# Fitting a minibinder to a bacterial CYTH domain

We began with a helical minibinder of 66 residues, lying across the strands of a bacterial CYTH domain-containing protein.

The target: MRERMIRIEGKTKLSESEVIDRIRRFFGKGGLGLELGEEDDRCLHFEGGGGYVTATVCLEEGGSRVELVTQEWEVQAKRFVSELPRK

The starting design: SEEELEELAEEAERKLERIMREGKGRKFSAKRMRAILNLIRAFREGLLSERFKPFIEKVRRKVLRQ

Modelled complex:
């Protein structure tokens, strides 16, 4: 079934804005080349390669919490989260 | 309300599916409509945390006004 979706979460000491900047660089034109579609100040939705990545970032004590939901980009999403600096 | 958002999201999904299947009344590019459809489906499947709710509300309004 092509509609399987995977949820990945992470925590980091980086600020919300720093995490969002990293998301744009990792998934967007300078990285994986996904097209950024809908967005607001805390959420970004990318599409490409027959799948998508949707991210949200929120403040948490000592840093930020990031949540990614994806179809077809699980490996890349897990790598992104693994590379975030921990608290 | 959460129940109201779910009902409107379901309506938006059905509308998008119809537009994409029939190709009539389309005001968004096919790529943008697919992006929105995938986002709404993720919401309805319970994969998005509550932090996404304001964003989903904004997006489904764009669909239903189409």
């Amino acid at each position: 079934m092509r509609e399987r979706m995977i949820r990945i979460e992470g925590k980091t000491k980086l600020s919300e804005s720093e995490v969002i900047d990293r998301i744009r660089r990792f998934f967007g034109k300078g990285g994986l080349g996904l097209e950024l579609g809908e967005e607001d100040d805390r959420c970004l939705h990318f599409e490409g390669g027959g799948g998508y990545v949707t991210a949200t970032v929120c403040l948490e004590e000592g840093g930020s919490r990031v949540e990614l939901v994806t179809q077809e980009w699980e490996v890349q999403a897990k790598r992104f989260v693994s590379e975030l600096p921990r608290k | 309300s959460e129940e109201e958002l779910e009902e409107l999201a379901e309506e938006a999904e059905r509308k998008l599916e119809r537009i994409m299947r029939e190709g009539k009344g389309r005001k968004f590019s096919a790529k943008r409509m697919r992006a929105i459809l995938n986002l709404i489906r993720a919401f309805r499947e319970g994969l998005l945390s509550e932090r996404f709710k304001p964003f989903i509300e904004k997006v489904r309004r764009k669909v239903l006004r189409q």

The binder's second and third helices faced an acidic surface, with Lys31 pairing with target Glu35, and Arg32 and Lys62 with target Glu38. Its connecting loop laid Leu47 and Leu48 against target Met5 and Val69, while its third helix brought Phe52 and Phe55 onto the sheet. All structures and binding effects here were computed, not measured, and may be mistaken.

## A35S

A35S rendered the binder stickier toward the target in the prediction. On the second helix, serine kept alanine's backbone hydrogen bond to target His45 and offered a side-chain hydrogen bond to target Glu47. A small hydroxyl probably suited that carboxylate better than a methyl. This mutant became the parent sequence, the base for further replacements.

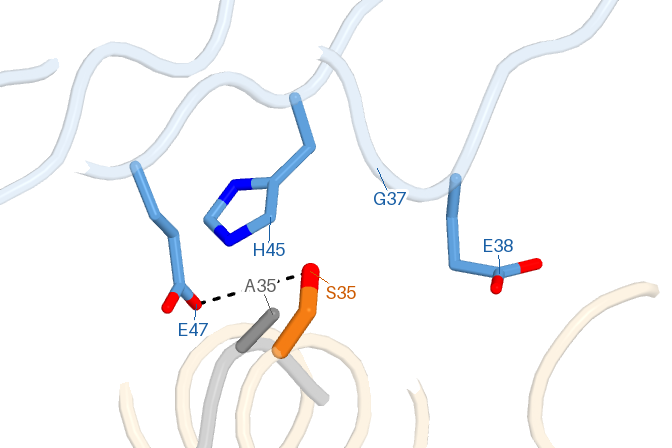
A35S beside target Glu38, His45 and Glu47, with the old side chain gray, the new one orange and target residues blue. Throughout, dashed lines are the polar contacts of just the one model drawn; only those that persist from model to model count as bonds in the text.

## K31R, N38G and L48F

If tested, K31R with N38G and L48F was expected to come out behind the parent sequence. In the binder's loop, Phe48 added contact with target Thr54. On its second helix, however, Arg31 lost the salt bridge to target Glu35, and Gly38 traded a hydrogen bond to target Glu47 for a backbone bond to target Tyr52. The losses may have outweighed the gains, and we kept the parent sequence.

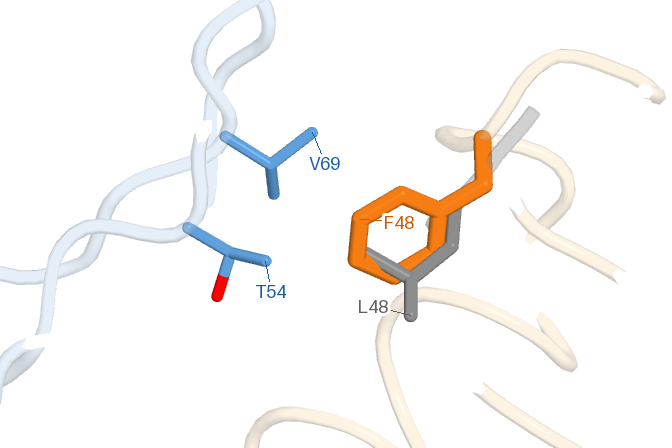
L48F beside target Thr54 and Val69.

## R32K, R34Q and F52N

R32K, R34Q and F52N greatly weakened predicted binding and were dropped. Binder Arg32 had paired with target Glu38, Arg34 had grazed target Glu47, and Phe52 had covered the sheet around target Thr54 and Thr56. The mutant could not be placed reliably, so we could not tell which change mattered.

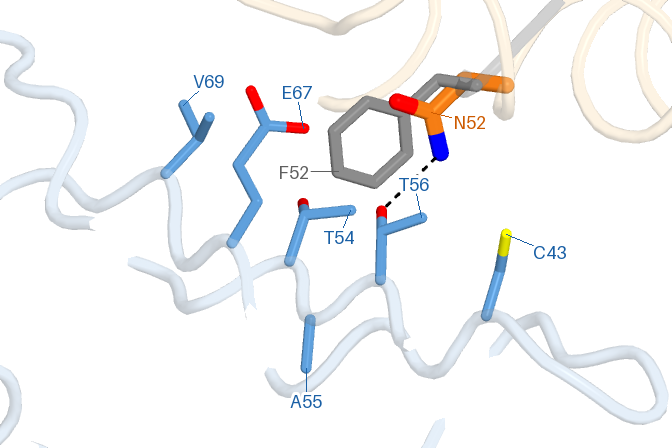
F52N beside target Cys43, Thr54, Thr56 and Glu67.

## S35R and F52T

S35R with F52T made the modelled binder far less sticky, with no dependable placement, and neither was kept. Arginine may have crowded the spot where serine bonded to target His45 and Glu47, though threonine also replaced a ring resting on the sheet.

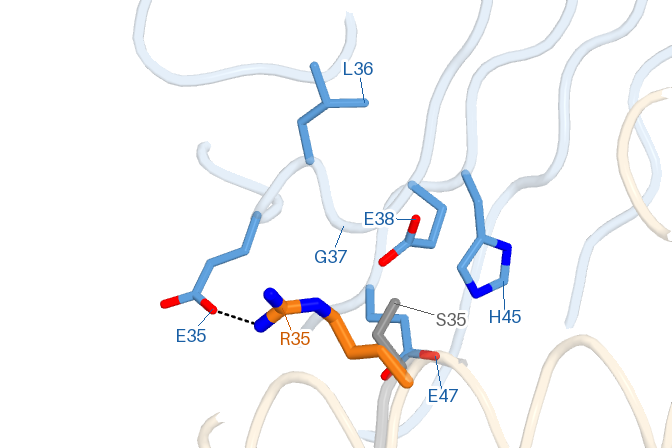
S35R beside target Glu35, Glu38, His45 and Glu47.

## K58M

In a test, K58M was expected to fall far behind the parent sequence, so it was discarded. This third-helix lysine had formed a salt bridge with target Asp40. With neutral methionine, no convincing complex emerged, suggesting that the charged tip mattered beside the target's acidic loop.

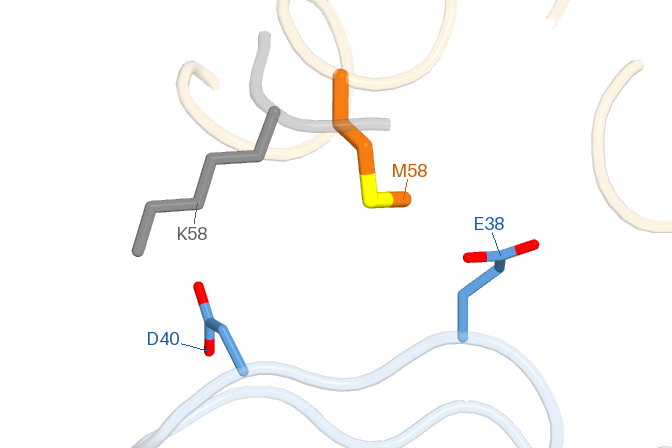
K58M beside target Glu38 and Asp40.

## E7R, N38G and F52A

E7R, N38G and F52A together improved predicted binding and entered the parent sequence. The binder shifted: its Ala52 only brushed target Cys43 and Thr56, Gly38 bonded through the backbone to target Tyr52, and Arg32 gained a salt bridge to target Glu47, the former partner of binder Asn38. Position 7, on the first helix, had no lasting contact before or after. The ring at 52 was thus dispensable here, perhaps because smaller side chains let the helices settle differently.

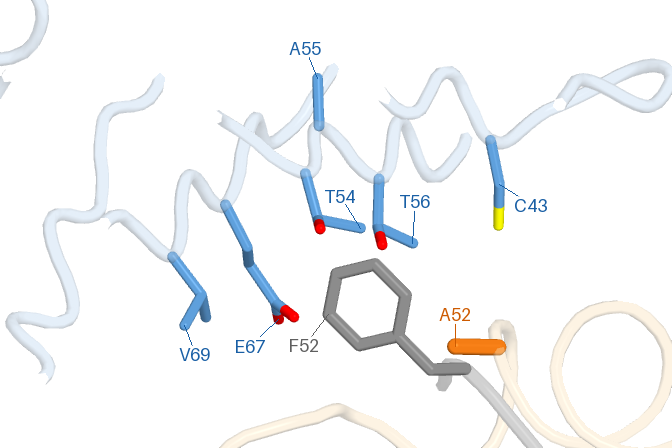
F52A beside target Cys43, Thr54, Thr56 and Glu67.

## A42W, L47E and K58Y

A42W, L47E and K58Y left the binder much less sticky in the calculation and were rejected. Binder Ala42 and Leu47 had sat by target Met5 and Val69, where great bulk or a negative charge may have fitted poorly. Binder Lys58 had by now been bonding to the backbone of target Glu39. The mutant's own contacts were too uncertain to read.

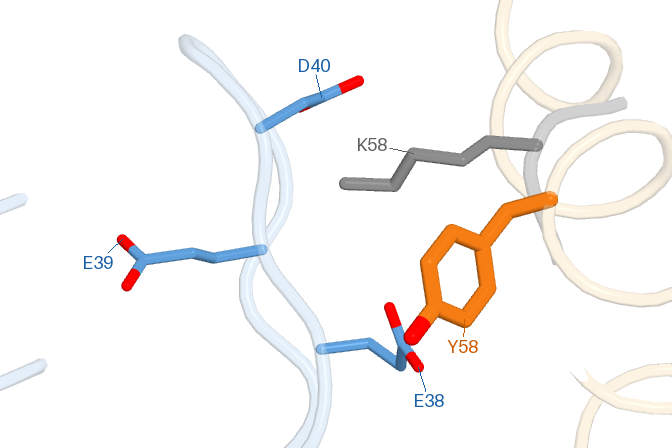
K58Y laid onto the earlier design's pose, beside target Glu38, Glu39 and Asp40.

## L39F, R41I and F55R

If tested, L39F with R41I and F55R was expected to trail the parent sequence badly, and we left it behind. Binder Leu39 had rested on target His45 and Thr54, Arg41 on target Met5, and Phe55 across a patch including target Glu38 and Cys43. Disturbing so much packing could explain why no clear binding position emerged.

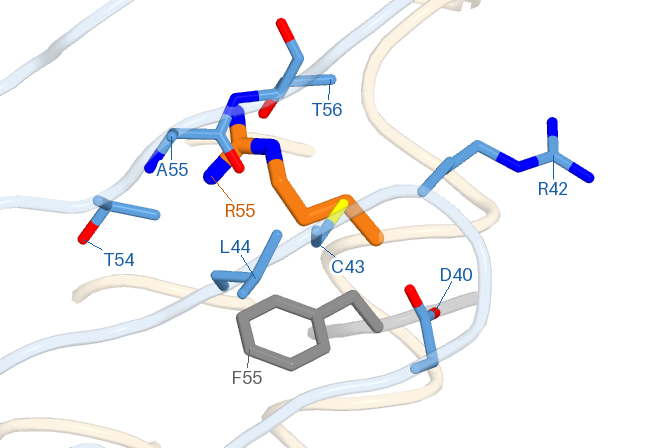
F55R laid onto the earlier design's pose, beside target Asp40, Arg42 and Cys43.

## R32T and L48F

R32T with L48F improved computed binding and gave us a new parent sequence. Binder Thr32 replaced arginine's salt bridges to target Glu38 and Glu47 with a hydrogen bond to the latter. Binder Phe48 reached target Thr54 as well as Val69. Broader packing may have helped, although the same ring had appeared in a losing mutant.

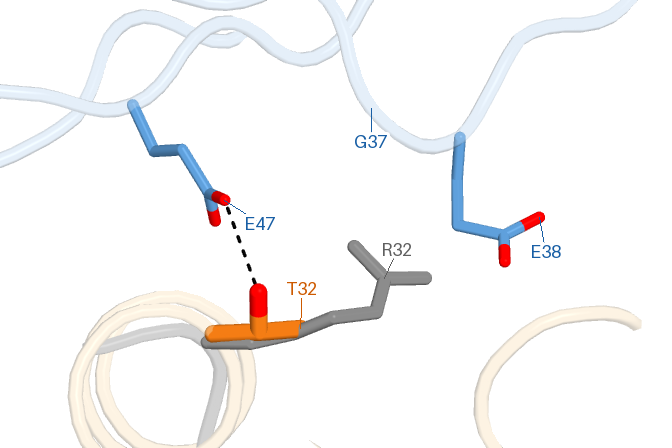
R32T beside target Gly37, Glu38 and Glu47.

## L47V and F48Y

L47V with F48Y rendered the binder far less sticky in the prediction, and neither stayed. The shorter Val47 lost target Met5, as did binder Arg41. Binder Tyr48 gained a hydrogen bond to target Thr54, but binder Leu39 lost its contact there. The new bond apparently could not repay the lost packing.

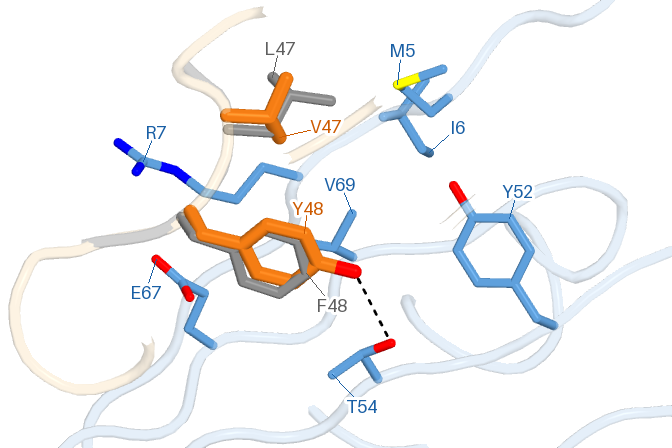
L47V and F48Y beside target Met5, Arg7, Thr54 and Val69.

## R51W

Put to a test, R51W was expected to finish about level with the parent sequence, which we retained. Both side chains leaned from the third helix onto target Cys58. Binder Phe55 gained contact with target Thr54, without evident benefit.

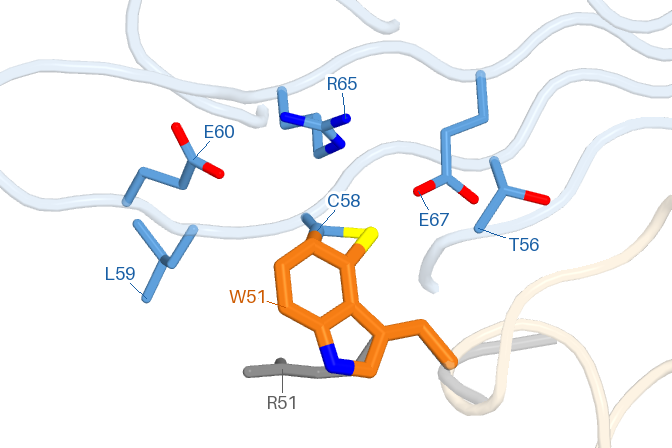
R51W beside target Cys58, Arg65 and Glu67.

## L47V and K62H

L47V with K62H sharply weakened predicted binding and was set aside, with no trustworthy placement. Valine again shortened the loop side chain that reached target Met5. On the third helix, a mostly neutral histidine probably could not sustain lysine's salt bridge to target Glu38.

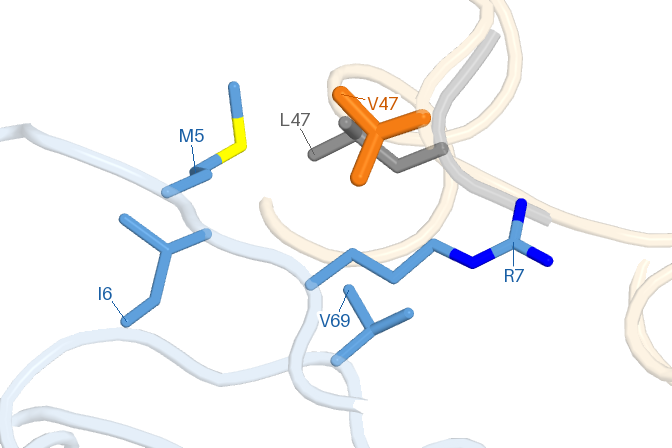
L47V laid onto the earlier design's pose, beside target Met5, Arg7 and Val69.

## I36F and V59E

I36F with V59E made the modelled binder much less sticky and was not adopted. Binder Ile36 had only grazed target His45, while Val59 had rested against target Glu38. The new arrangement was unresolved, but repulsion between glutamates or crowding by the ring seemed plausible.

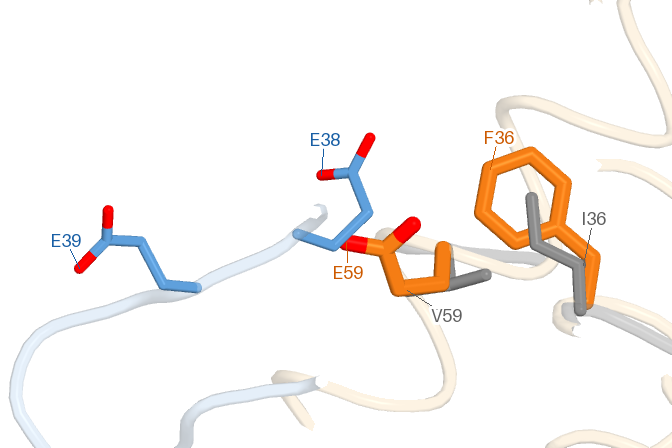
V59E and I36F laid onto the earlier design's pose, with target Glu38 and Glu39.

## A30M and I36L

If tested, A30M with I36L was expected to come out ahead of the parent sequence, and both were carried forward. On the second helix, position 30 still made no persistent contact, and leucine skimmed target His45 just as isoleucine had. The contacts did not explain the gain.

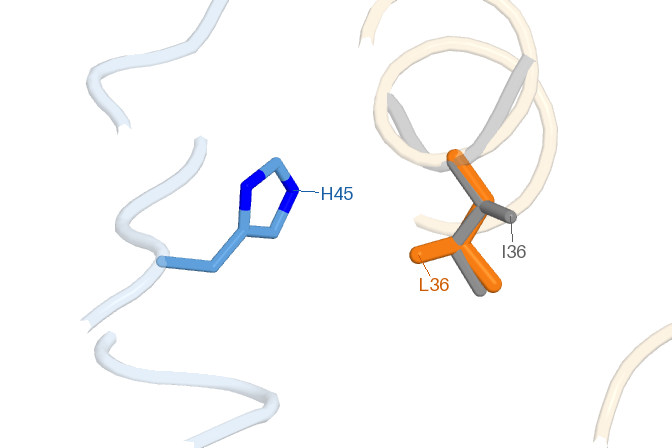
I36L beside target His45.

## L39Y and S49A

L39Y with S49A greatly weakened computed binding and was discarded, yielding no credible complex. Tyrosine may have been too large for leucine's place against target His45 and Thr54, and alanine removed the loop hydroxyl that had bonded to target Glu67.

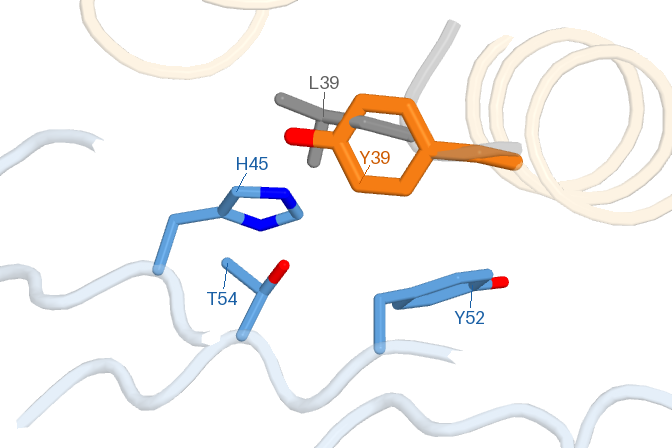
L39Y beside target His45, Tyr52 and Thr54.

## A42E and F48I

A42E with F48I was predicted to leave the binder far less sticky, and the parent sequence stood. Glutamate brought charge to a position near target Met5 and Val69, while isoleucine removed the ring covering target Thr54 and Val69. Either could have contributed, but the mutant's placement remained uncertain.

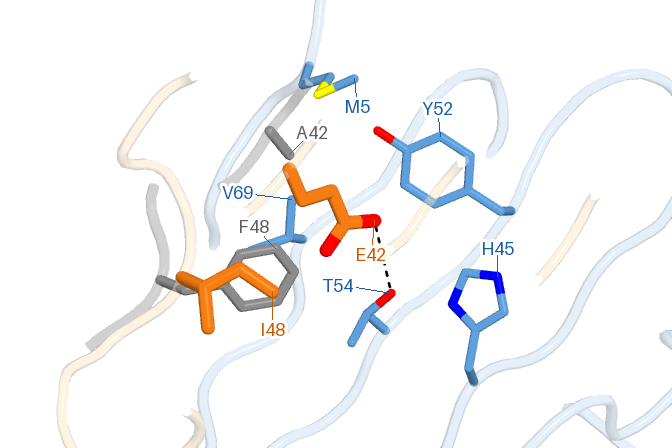
A42E and F48I beside target Met5, Tyr52, Thr54 and Val69.

## E11R, I19L and K31R

In a test, E11R with I19L and K31R was expected to come out roughly level with the parent sequence, so none was kept. Neither first-helix position engaged the target steadily, before or after. Binder Arg31 preserved the salt bridge to target Glu35 and added another to target Glu47, without a clear advantage for the mutant.

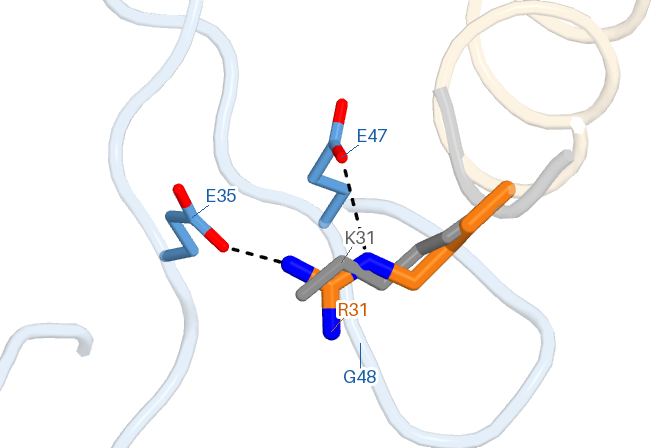
K31R beside target Glu35, Glu47 and Gly48.

## What the predictions favored

The best design carried E7R, A30M, R32T, S35 in place of alanine, I36L, N38G, L48F and F52A. It was predicted to bind far better than the start, with a confidently modelled interface.

Its sequence: SEEELERLAEEAERKLERIMREGKGRKFSMKTMRSLLGLIRAFREGLFSERAKPFIEKVRRKVLRQ

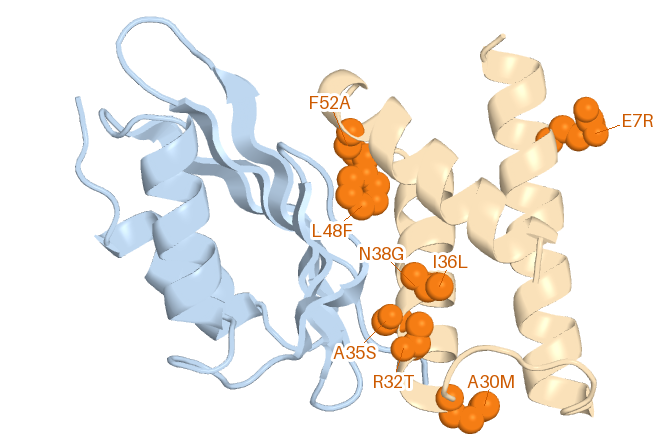
The final complex, with the target pale blue, the binder pale orange and side chains that differ from the start as orange spheres.

The predictions favored positive charge along the target's acidic edge: binder Lys31 by target Glu35, Lys62 by target Glu38, and Lys58 by target Glu39 and Asp40. They also favored small hydroxyl side chains at binder positions 32 and 35, facing target Glu47.

The packing rested on binder Leu39, Leu47, Phe48, Phe55 and Val59, with Ser49 bonding to target Glu67. Small residues at binder positions 38 and 52 did well together, while position 51 accepted arginine or tryptophan.

The predictions disfavored removing the charge at binder position 58. They also went against mutants that enlarged positions 39 or 42, put arginine at 35 or 55, shortened Leu47, or placed acids at 42, 47 or 59, although those replacements came in combinations and none could be blamed alone.